The target is a DUF4316 domain-containing protein from Eubacteriales.

Its sequence: MKEETTITFLASECGEFHGMGECIECTSLKEAFRHYQRFCKRSPQMVPSLEFSLHHADDPLYNEGEYPLATGEKGKELLSYVPYYANHPLVQEAVRELEKLEEQQKRQKKQSRER

The starting antibody Fv, numbered sequentially along each chain: VH: EVQLQESGPSLVKPSQTLSLTCSVTGDSVARNFWSWIRKFPGNKLEYMGYIDPLGSAFYHPSLKSRISITRDTSKNQHYLQLSSVTTEDTATYYCANYNGYYWGEGTLVTVSA VL: DIVLTQSPATLSVTPGDSVSLSCRASQSVLSRLHWYQQKSHESPRLLIKYASTLLSGIPSRFSGSGSGTDFTLSINSVETEDFGMYFCQQTLSKPRTFGGGTKLEIK

Computed backbone of the complex, before any changes:
């Protein structure tokens, strides 16, 4: 039986000090993104974050961690400089899904203002 | 198999800089996150900081003004420097990977006049 | 800093006893709480990650439970090789912090 790498997402109200605000871990990026948006609206000065963690039962070096997807330029810079993480199929899928969710948010904001 | 080994002086005088080396075999320092942890007399553990795959380091706030974590990927080593030490910095110093699966044997550093 | 309070500080038992070690966090750490064992003259050894996930090669008599602020490490039928220090660690918030430890010793 082949063991699989899995991915989880952490939405944090305070990106630098997760325990200073609300934190929610999800298996769905869409759910985590919804919480992240709520934190950005509620507490923008705390610089909310959206992170991923890879989990692999037999590879302790690469299956745990908090890797940024959305917290400003630091997260994007890290992914571009560490191709192993950026090239992982689960991370690539998460990045593509995030881009779709961000585009949907922009469209919704634009429609709201035009009404 | 990943192995880590700390090396450096076991005795340091107050106000000097403590400098330690972690030598890594079985994995590449360039591809991973590497940590320094210390254990004080009385069994208190403190997470000092880590270095990421881009070479950026992150530090415990109480140490930020006097700690430096660096690496040399060609030697497959990472380093701890702690400046302006006092007797309160006497501890066993460990290097480890970020996830805590692999630890060095630890090295006792005594700060004493 | 998130403070982790371990209790009891010392637990004296006879091999074969079952024990529970407590770790309480000053704020929620979700399930990002990990347990280490450290025997005399050895380095720490990770036993349990994410509150309840037992690492490969760790005996099944070890188990972990809890989430949020209250966590428990359980050892079912302590063996002689289990004596030593046990530390919890949280990795939700920086700085990462450890508990003060519980010493498991032979009665």

Every structure and outcome here is a model prediction, and experiments might show something different.

## Candidate 1

VH Tyr102→Asp + VL Gln27→Asn + VL Arg32→Met is predicted to destabilize the complex severely. In the starting design, our reference, Tyr102 rests against target Leu61, Gln27 hydrogen-bonds to the target's Gly19 backbone, and Arg32 forms salt bridges with its Glu25 and Glu66. The candidate cannot be placed reliably, but removing a positive charge between two glutamates is a plausible cost.

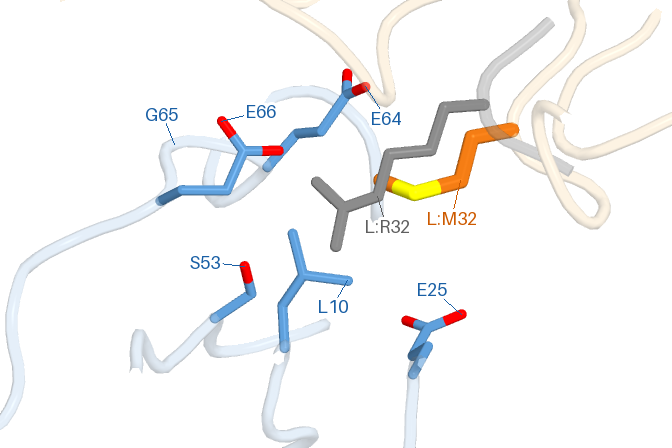
VL Arg32→Met near target Glu25 and Glu66, with the old side chain gray, the new one orange and target residues blue. Throughout, dashed lines are the polar contacts of just the one model drawn; the description keeps to bonds found in a majority of the models.

## Candidate 2

Given VL Arg32→Asn + VL Leu92→Thr, the model expects greatly diminished binding. Asparagine is polar, but too short and uncharged to replace arginine's salt bridges. In CDR-L3, threonine offers less nonpolar surface than the leucine lying against target His18 and Cys23. With no dependable structure, both explanations remain inferences.

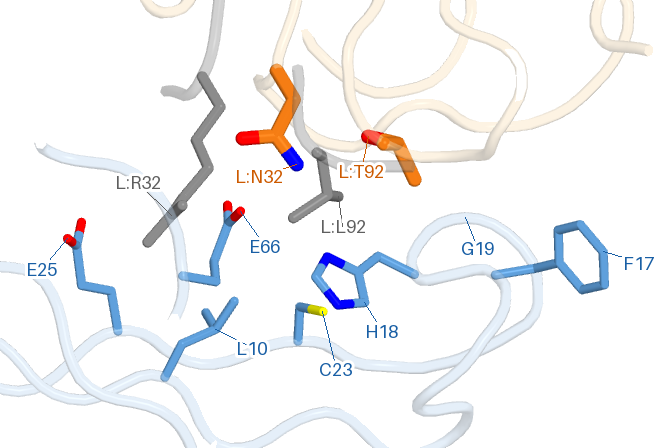
VL Leu92→Thr and VL Arg32→Asn, with target His18, Cys23, Glu25 and Glu66.

## Candidate 3

If we make VH Arg31→Tyr + VH Asn32→Thr + VH Phe58→Asn, the reference is predicted to be outperformed. In CDR-H1, Arg31 has no steady partner, whereas tyrosine meets target Pro83, and aromatic rings often sit well against proline. Thr32 settles against target Tyr62, which asparagine only grazes. Position 58 gives up its contact with target Lys74, while VH Asn99 gains a hydrogen bond to the target's Asn63 backbone. We carry all three mutations forward as the new reference.

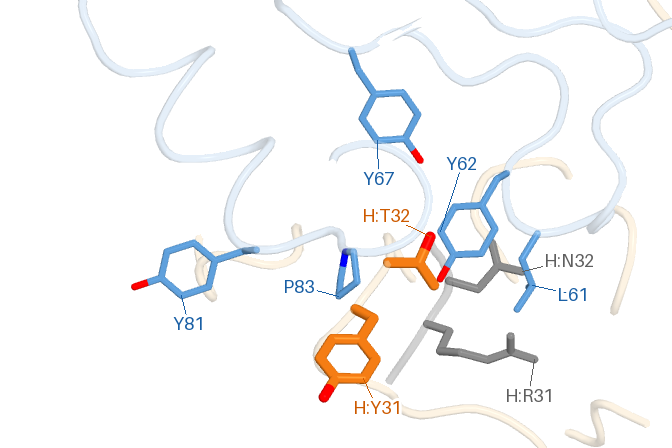
VH Arg31→Tyr and VH Asn32→Thr, with target Leu61, Tyr62 and Pro83.

## Candidate 4

With VH Phe33→Ile + VH Tyr101→Ala, predicted affinity falls steeply. In the reference, Phe33 lies against target Tyr67, and Tyr101 in CDR-H3 covers target Pro60 and Asn63, hydrogen-bonding to the latter. No trustworthy arrangement emerges for the candidate. Losing two rings probably leaves too little surface to fill these sites.

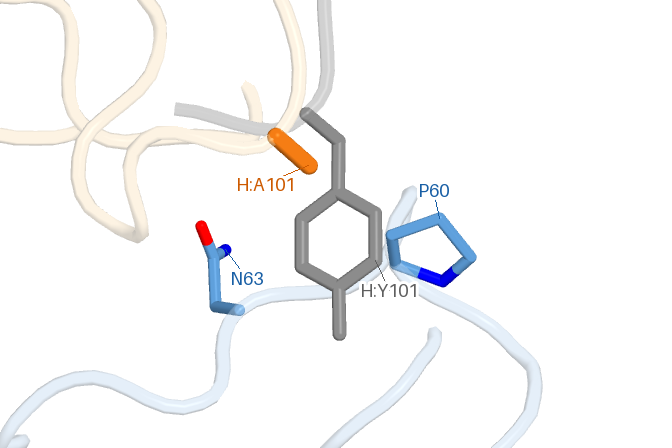
VH Tyr101→Ala beside target Pro60 and Asn63.

## Candidate 5

The computed outcome of VH Asn99→Val + VL Arg32→Ser is a far less stable complex. Asn99 hydrogen-bonds to the target backbone at Leu61 and Asn63, which valine's side chain cannot do. Arg32 now pairs with target Glu25 and hydrogen-bonds to target Ser53, and serine has neither its charge nor its reach. The candidate's placement is uncertain, and either loss could matter.

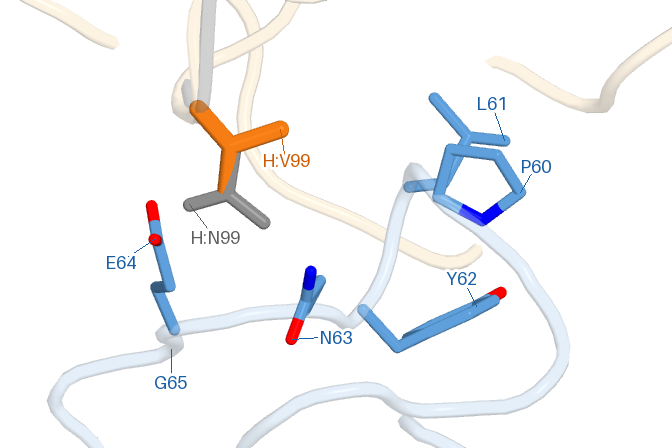
VH Asn99→Val, laid onto the reference's pose, near target Leu61 and Asn63.

## Candidate 6

Given VH Asp27→Met + VH Tyr31→Trp, we expect diminished binding. Methionine keeps aspartate's contact with target Leu61, but tryptophan leaves target Pro83 and only brushes Val82 and Tyr84. VH Thr32, Asn97 and Asn99 also lose contacts around target Leu61 and Tyr62, despite gains by VL Arg32 and Lys49. The larger ring may seat CDR-H1 less well.

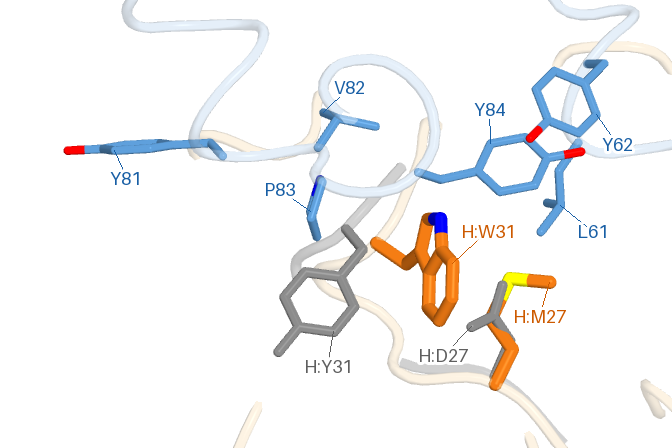
VH Tyr31→Trp and VH Asp27→Met, with target Leu61, Val82, Pro83 and Tyr84.

## Candidate 7

If we try VH Leu54→Trp + VL Tyr50→Phe + VL Thr91→Ile, the reference remains the better predicted binder. Leu54 in CDR-H2 touches target Glu77, Leu78 and Tyr81. Tryptophan trades Glu77 for Pro68 and adds a hydrogen bond to the Leu78 backbone. Phe50 still meets target His55 and Glu64, and position 91 stays marginal. Among changes elsewhere, VH Pro53 loses target Leu78, while VH Asn99 and Tyr102 lose contacts with target Leu61. Local gains may come at the neighbors' expense.

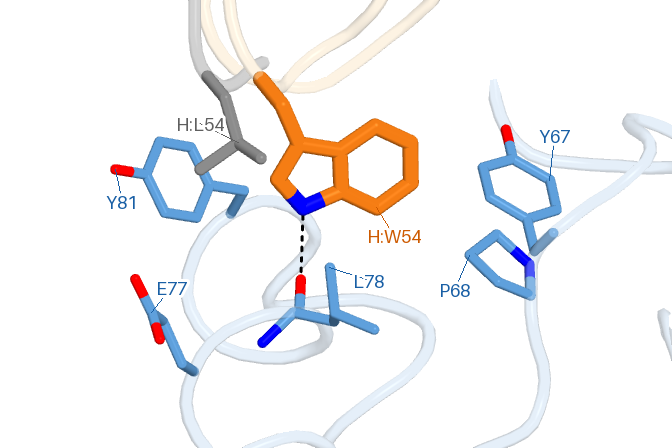
VH Leu54→Trp among target Pro68, Glu77, Leu78 and Tyr81.

## Candidate 8

We modify the binder through VH Tyr31→Asp + VH Tyr101→Arg, and its computed affinity drops sharply. Both tyrosines lie against target prolines, Pro83 and Pro60 respectively. The model finds no convincing fit for the candidate, and charged groups are probably poor substitutes for rings on these nonpolar surfaces.

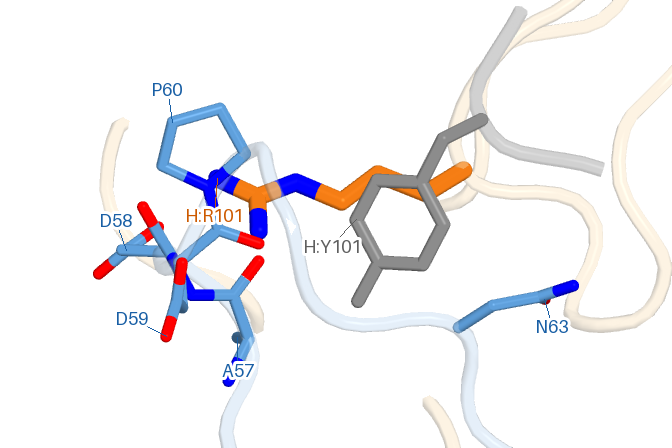
VH Tyr101→Arg near target Asp58, Asp59, Pro60 and Asn63.

## Candidate 9

VH Thr32→Asn + VH Phe33→Leu + VL Leu92→Ile is predicted to destabilize the complex greatly. The original residues touch target Tyr62, Tyr67 and His18, respectively, and the new contacts cannot be resolved. Leucine and isoleucine preserve hydrophobicity while changing shape, so shape may matter, although the reversion at position 32 could also contribute.

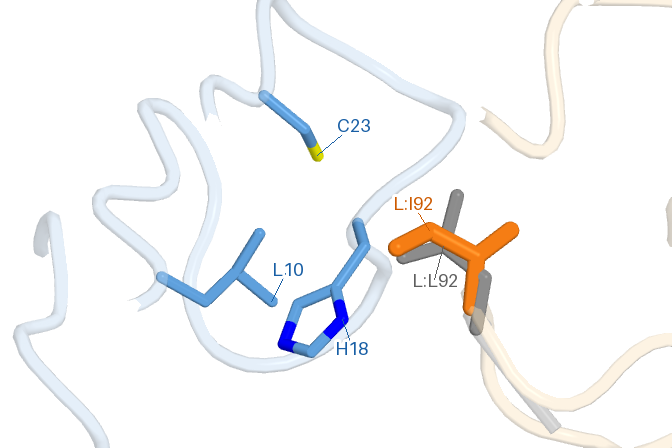
VL Leu92→Ile near target Leu10, His18 and Cys23.

## Candidate 10

Given VH Tyr31→Phe + VH Asp52→Ala + VH Tyr98→Phe, the model expects much weaker binding and offers no reliable structure. Phenylalanine retains a ring that could meet target Pro83, while Asp52 and Tyr98 only skim target Leu78 and Glu66. These contacts do not explain so large a loss. The hydroxyls or the carboxylate might support the binder's own loops.

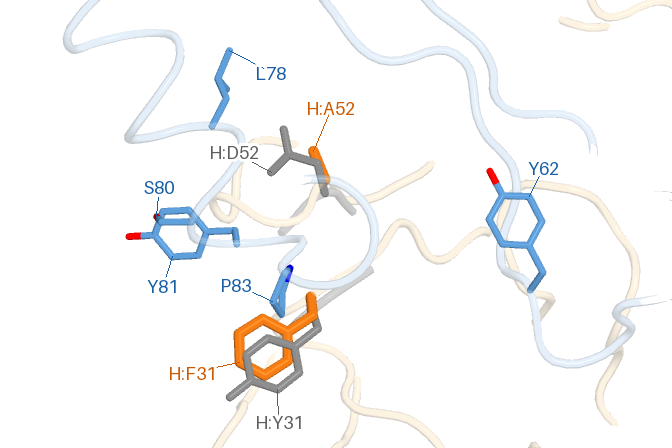
VH Tyr31→Phe and VH Asp52→Ala, with target Leu78, Tyr81 and Pro83.

## Candidate 11

If we restore the starting residues with VH Tyr31→Arg + VH Thr32→Asn, the reference is expected to bind better. Arginine makes only glancing contact with target Tyr81, Val82 and Pro83. Asn32 exchanges the contact with target Tyr62 for a hydrogen bond to Asn63, and VH Asn99 loses its bond to that residue's backbone. Because VH Asn58 stays in place, this comparison supports Tyr31 and Thr32 as a pair, without separating them.

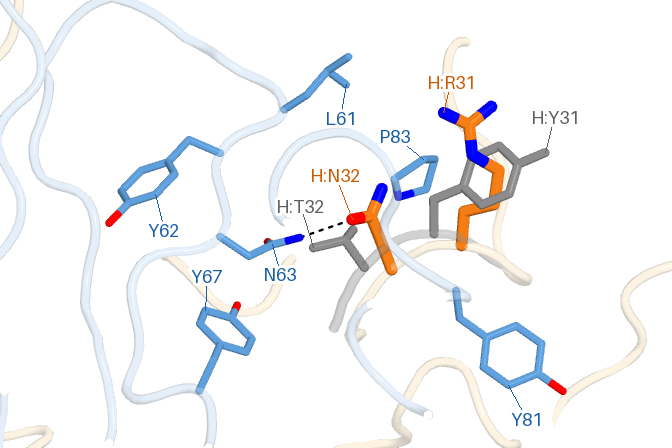
VH Tyr31→Arg and VH Thr32→Asn, with target Tyr62, Asn63 and Pro83.

## Candidate 12

With VH Leu54→Asn + VH Asn99→Tyr, modelled affinity falls a long way. The first mutation puts a polar amide where leucine meets target Leu78 and Tyr81. The second puts a bulky ring where a small amide bonds to the target backbone. Both look like mismatches, though the candidate's geometry is too uncertain to confirm either.

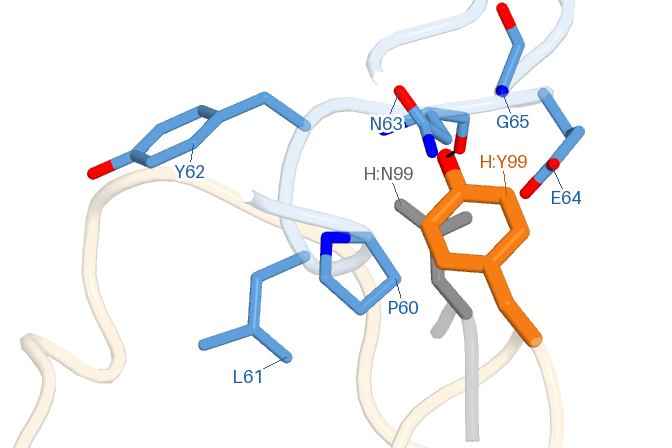
VH Asn99→Tyr beside the target segment from Pro60 to Gly65.

## Candidate 13

The predicted outcome of VH Tyr31→Leu + VL Leu92→Phe + VL Ser93→Arg is a heavily destabilized complex. Leucine removes the ring facing target Pro83. Meanwhile, two larger residues enter CDR-L3, where Leu92 touches target His18 and Ser93 hydrogen-bonds to the backbone of His18 and Gly19. Crowding is possible, but without a credible placement we cannot assign the loss.

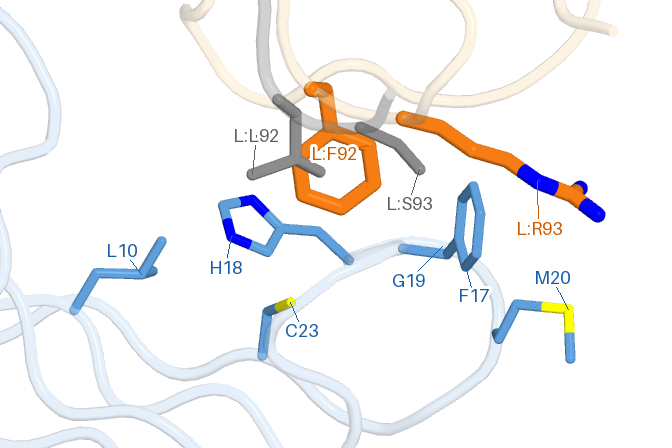
VL Ser93→Arg and VL Leu92→Phe, with target His18, Gly19 and Cys23.

## Candidate 14

Given VH Asn99→Asp + VH Tyr101→Asp + VH Tyr102→Phe, expected binding is far poorer, with no settled structure. Asp99 lacks the amide that can donate hydrogen bonds to the target backbone, and Asp101 removes the ring over target Pro60. Both add negative charge near an acidic target loop, which may repel them. Phe102 could still cover target Leu61.

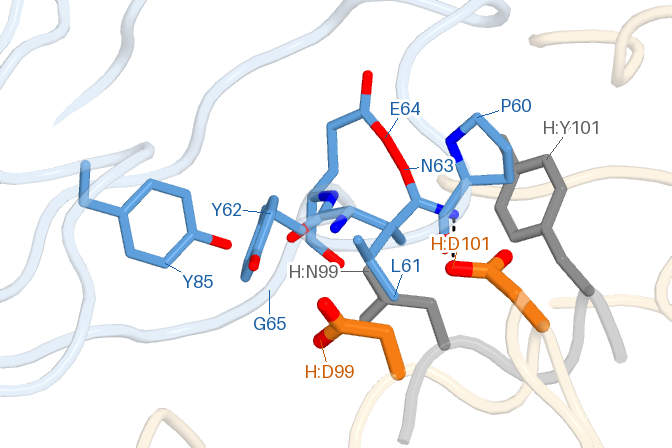
VH Asn99→Asp and VH Tyr101→Asp, with target Pro60, Leu61, Asn63 and Glu64.

## Candidate 15

If we introduce VH Asn99→Pro + VH Tyr101→Leu, the reference is predicted to bind far better. Pro99 touches target Glu64 but loses both backbone hydrogen bonds. Leu101 gives up target Pro60 and Asn63 and scarcely reaches Leu61. VH Asp27, Thr32 and Asn97 also lose their contacts with target Leu61 or Tyr62, although VL Arg32 gains contact with Glu66. This suggests that CDR-H3 helps hold the surrounding interface together.

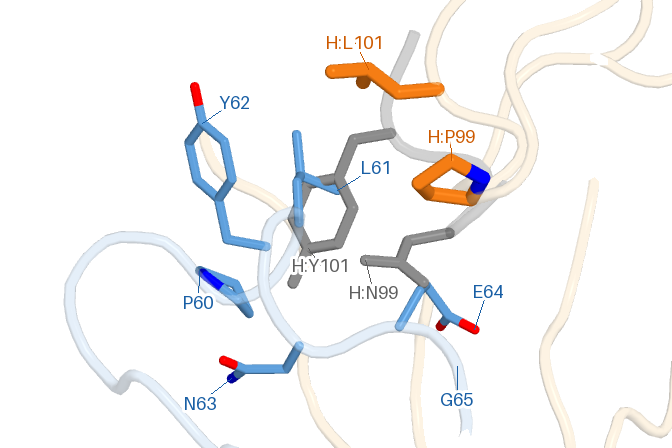
VH Asn99→Pro and VH Tyr101→Leu, with target Pro60, Leu61, Asn63 and Glu64.

## Candidate 16

We alter the binder through VH Tyr98→Phe + VL Leu92→Pro, and predicted affinity plunges. Tyr98 loses a hydroxyl at the edge of target Glu66. Leu92 touches target His18 and hydrogen-bonds to it through its own backbone, which proline would constrain and deprive of its NH. The new arrangement is undetermined, and since Phe98 also appears in candidate 10, we cannot blame proline alone.

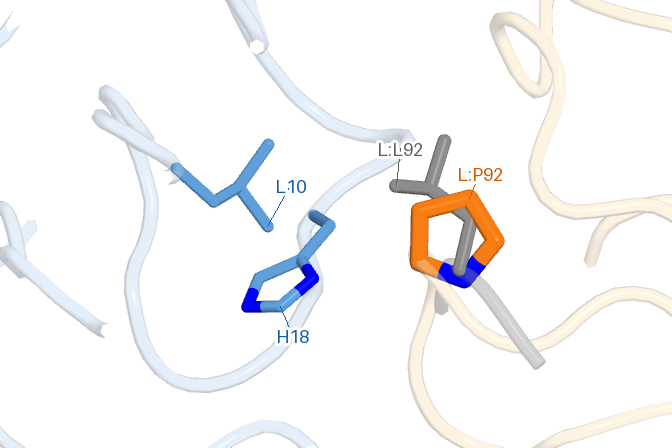
VL Leu92→Pro near target Leu10 and His18.

## Candidate 17

VH Ala30→Gly + VH Tyr102→Trp + VL Ser93→Ala destabilizes the modelled complex. Glycine loses a faint contact with target Tyr81. Tryptophan adds target Pro60 to Leu61, and VL Leu92 gains target Cys23, but VH Asp27, Thr32 and Asn97 lose their hold on target Leu61 or Tyr62. Ala93 forfeits serine's hydrogen bonds to the target's His18 and Gly19 backbone. The losses apparently outweigh the gains.

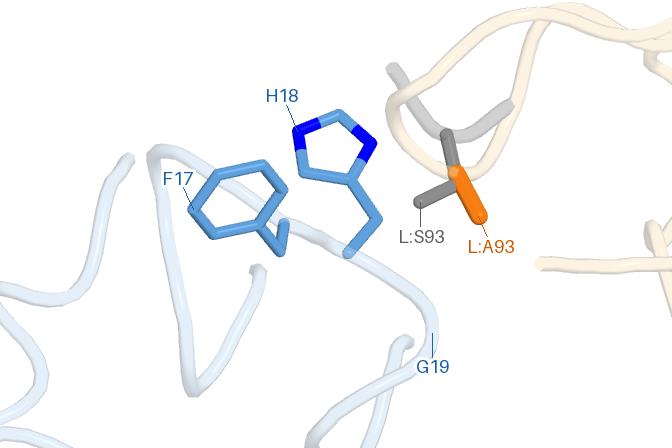
VL Ser93→Ala beside target Phe17, His18 and Gly19.

## Candidate 18

Given VL Lys49→Arg + VL Ser93→Lys, the model expects improved binding. At framework position 49, arginine keeps lysine's contact with target Glu64 and forms a salt bridge with it. Lys93 replaces serine's bonds with hydrogen bonds to the target backbone at Met20 and Gly21, and lies along Gly19 and Cys23. VL Leu92 shifts from target His18, losing its hydrogen bond, onto Leu10 and Cys23. Either mutation could supply the benefit, and we keep both.

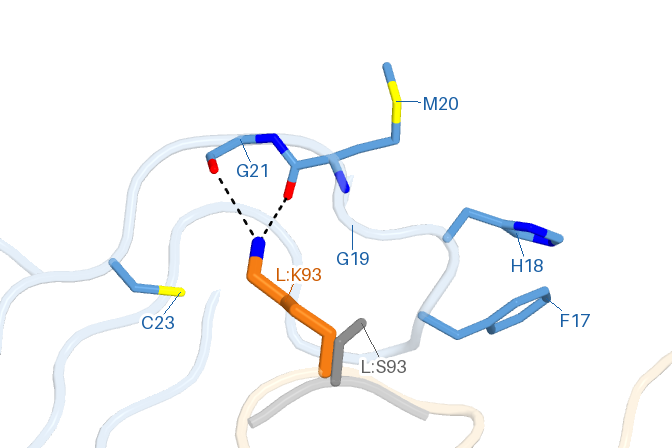
VL Ser93→Lys near target Gly19, Met20, Gly21 and Cys23.

## What this target wants

The best design is candidate 18, carrying VH Arg31→Tyr + VH Asn32→Thr + VH Phe58→Asn + VL Lys49→Arg + VL Ser93→Lys. It is predicted to bind far better than the starting design, with moderate confidence in its interface.

Its sequence: VH: EVQLQESGPSLVKPSQTLSLTCSVTGDSVAYTFWSWIRKFPGNKLEYMGYIDPLGSANYHPSLKSRISITRDTSKNQHYLQLSSVTTEDTATYYCANYNGYYWGEGTLVTVSA VL: DIVLTQSPATLSVTPGDSVSLSCRASQSVLSRLHWYQQKSHESPRLLIRYASTLLSGIPSRFSGSGSGTDFTLSINSVETEDFGMYFCQQTLKKPRTFGGGTKLEIK

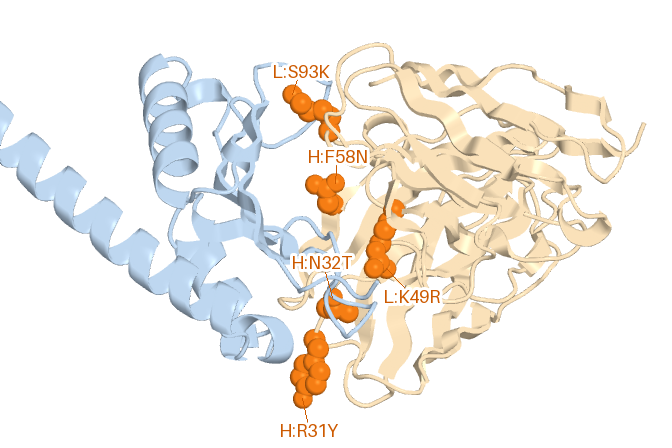
The whole final complex, with the target pale blue, the binder pale orange and side chains that differ from the start as orange spheres.

On VH, the predictions favor rings and nonpolar surface: Tyr31 against target Pro83, Phe33 against Tyr67, Pro53 and Leu54 against Leu78, and Tyr101 and Tyr102 over Pro60 and Leu61. They also favor small polar residues beside that loop, with Thr32 now touching target Leu61 and Asn99 bonding to the target backbone at Pro60 and Asn63.

On VL, they favor long, positively charged side chains: Arg32 between target Glu25 and Glu66, Arg49 at Glu64, and Lys93 reaching the backbone of Met20 and Gly21. Leu92 supplies a nonpolar fit against target Leu10 and Cys23.

Since mutations always come in groups, advice on any single position is an inference. Still, the predictions argue against neutralizing VL Arg32, replacing VH Asn99 or VL Leu92, removing the rings at VH 31, 33 and 101, adding acids to CDR-H3, or enlarging VH 31, 54 or 102 to tryptophan.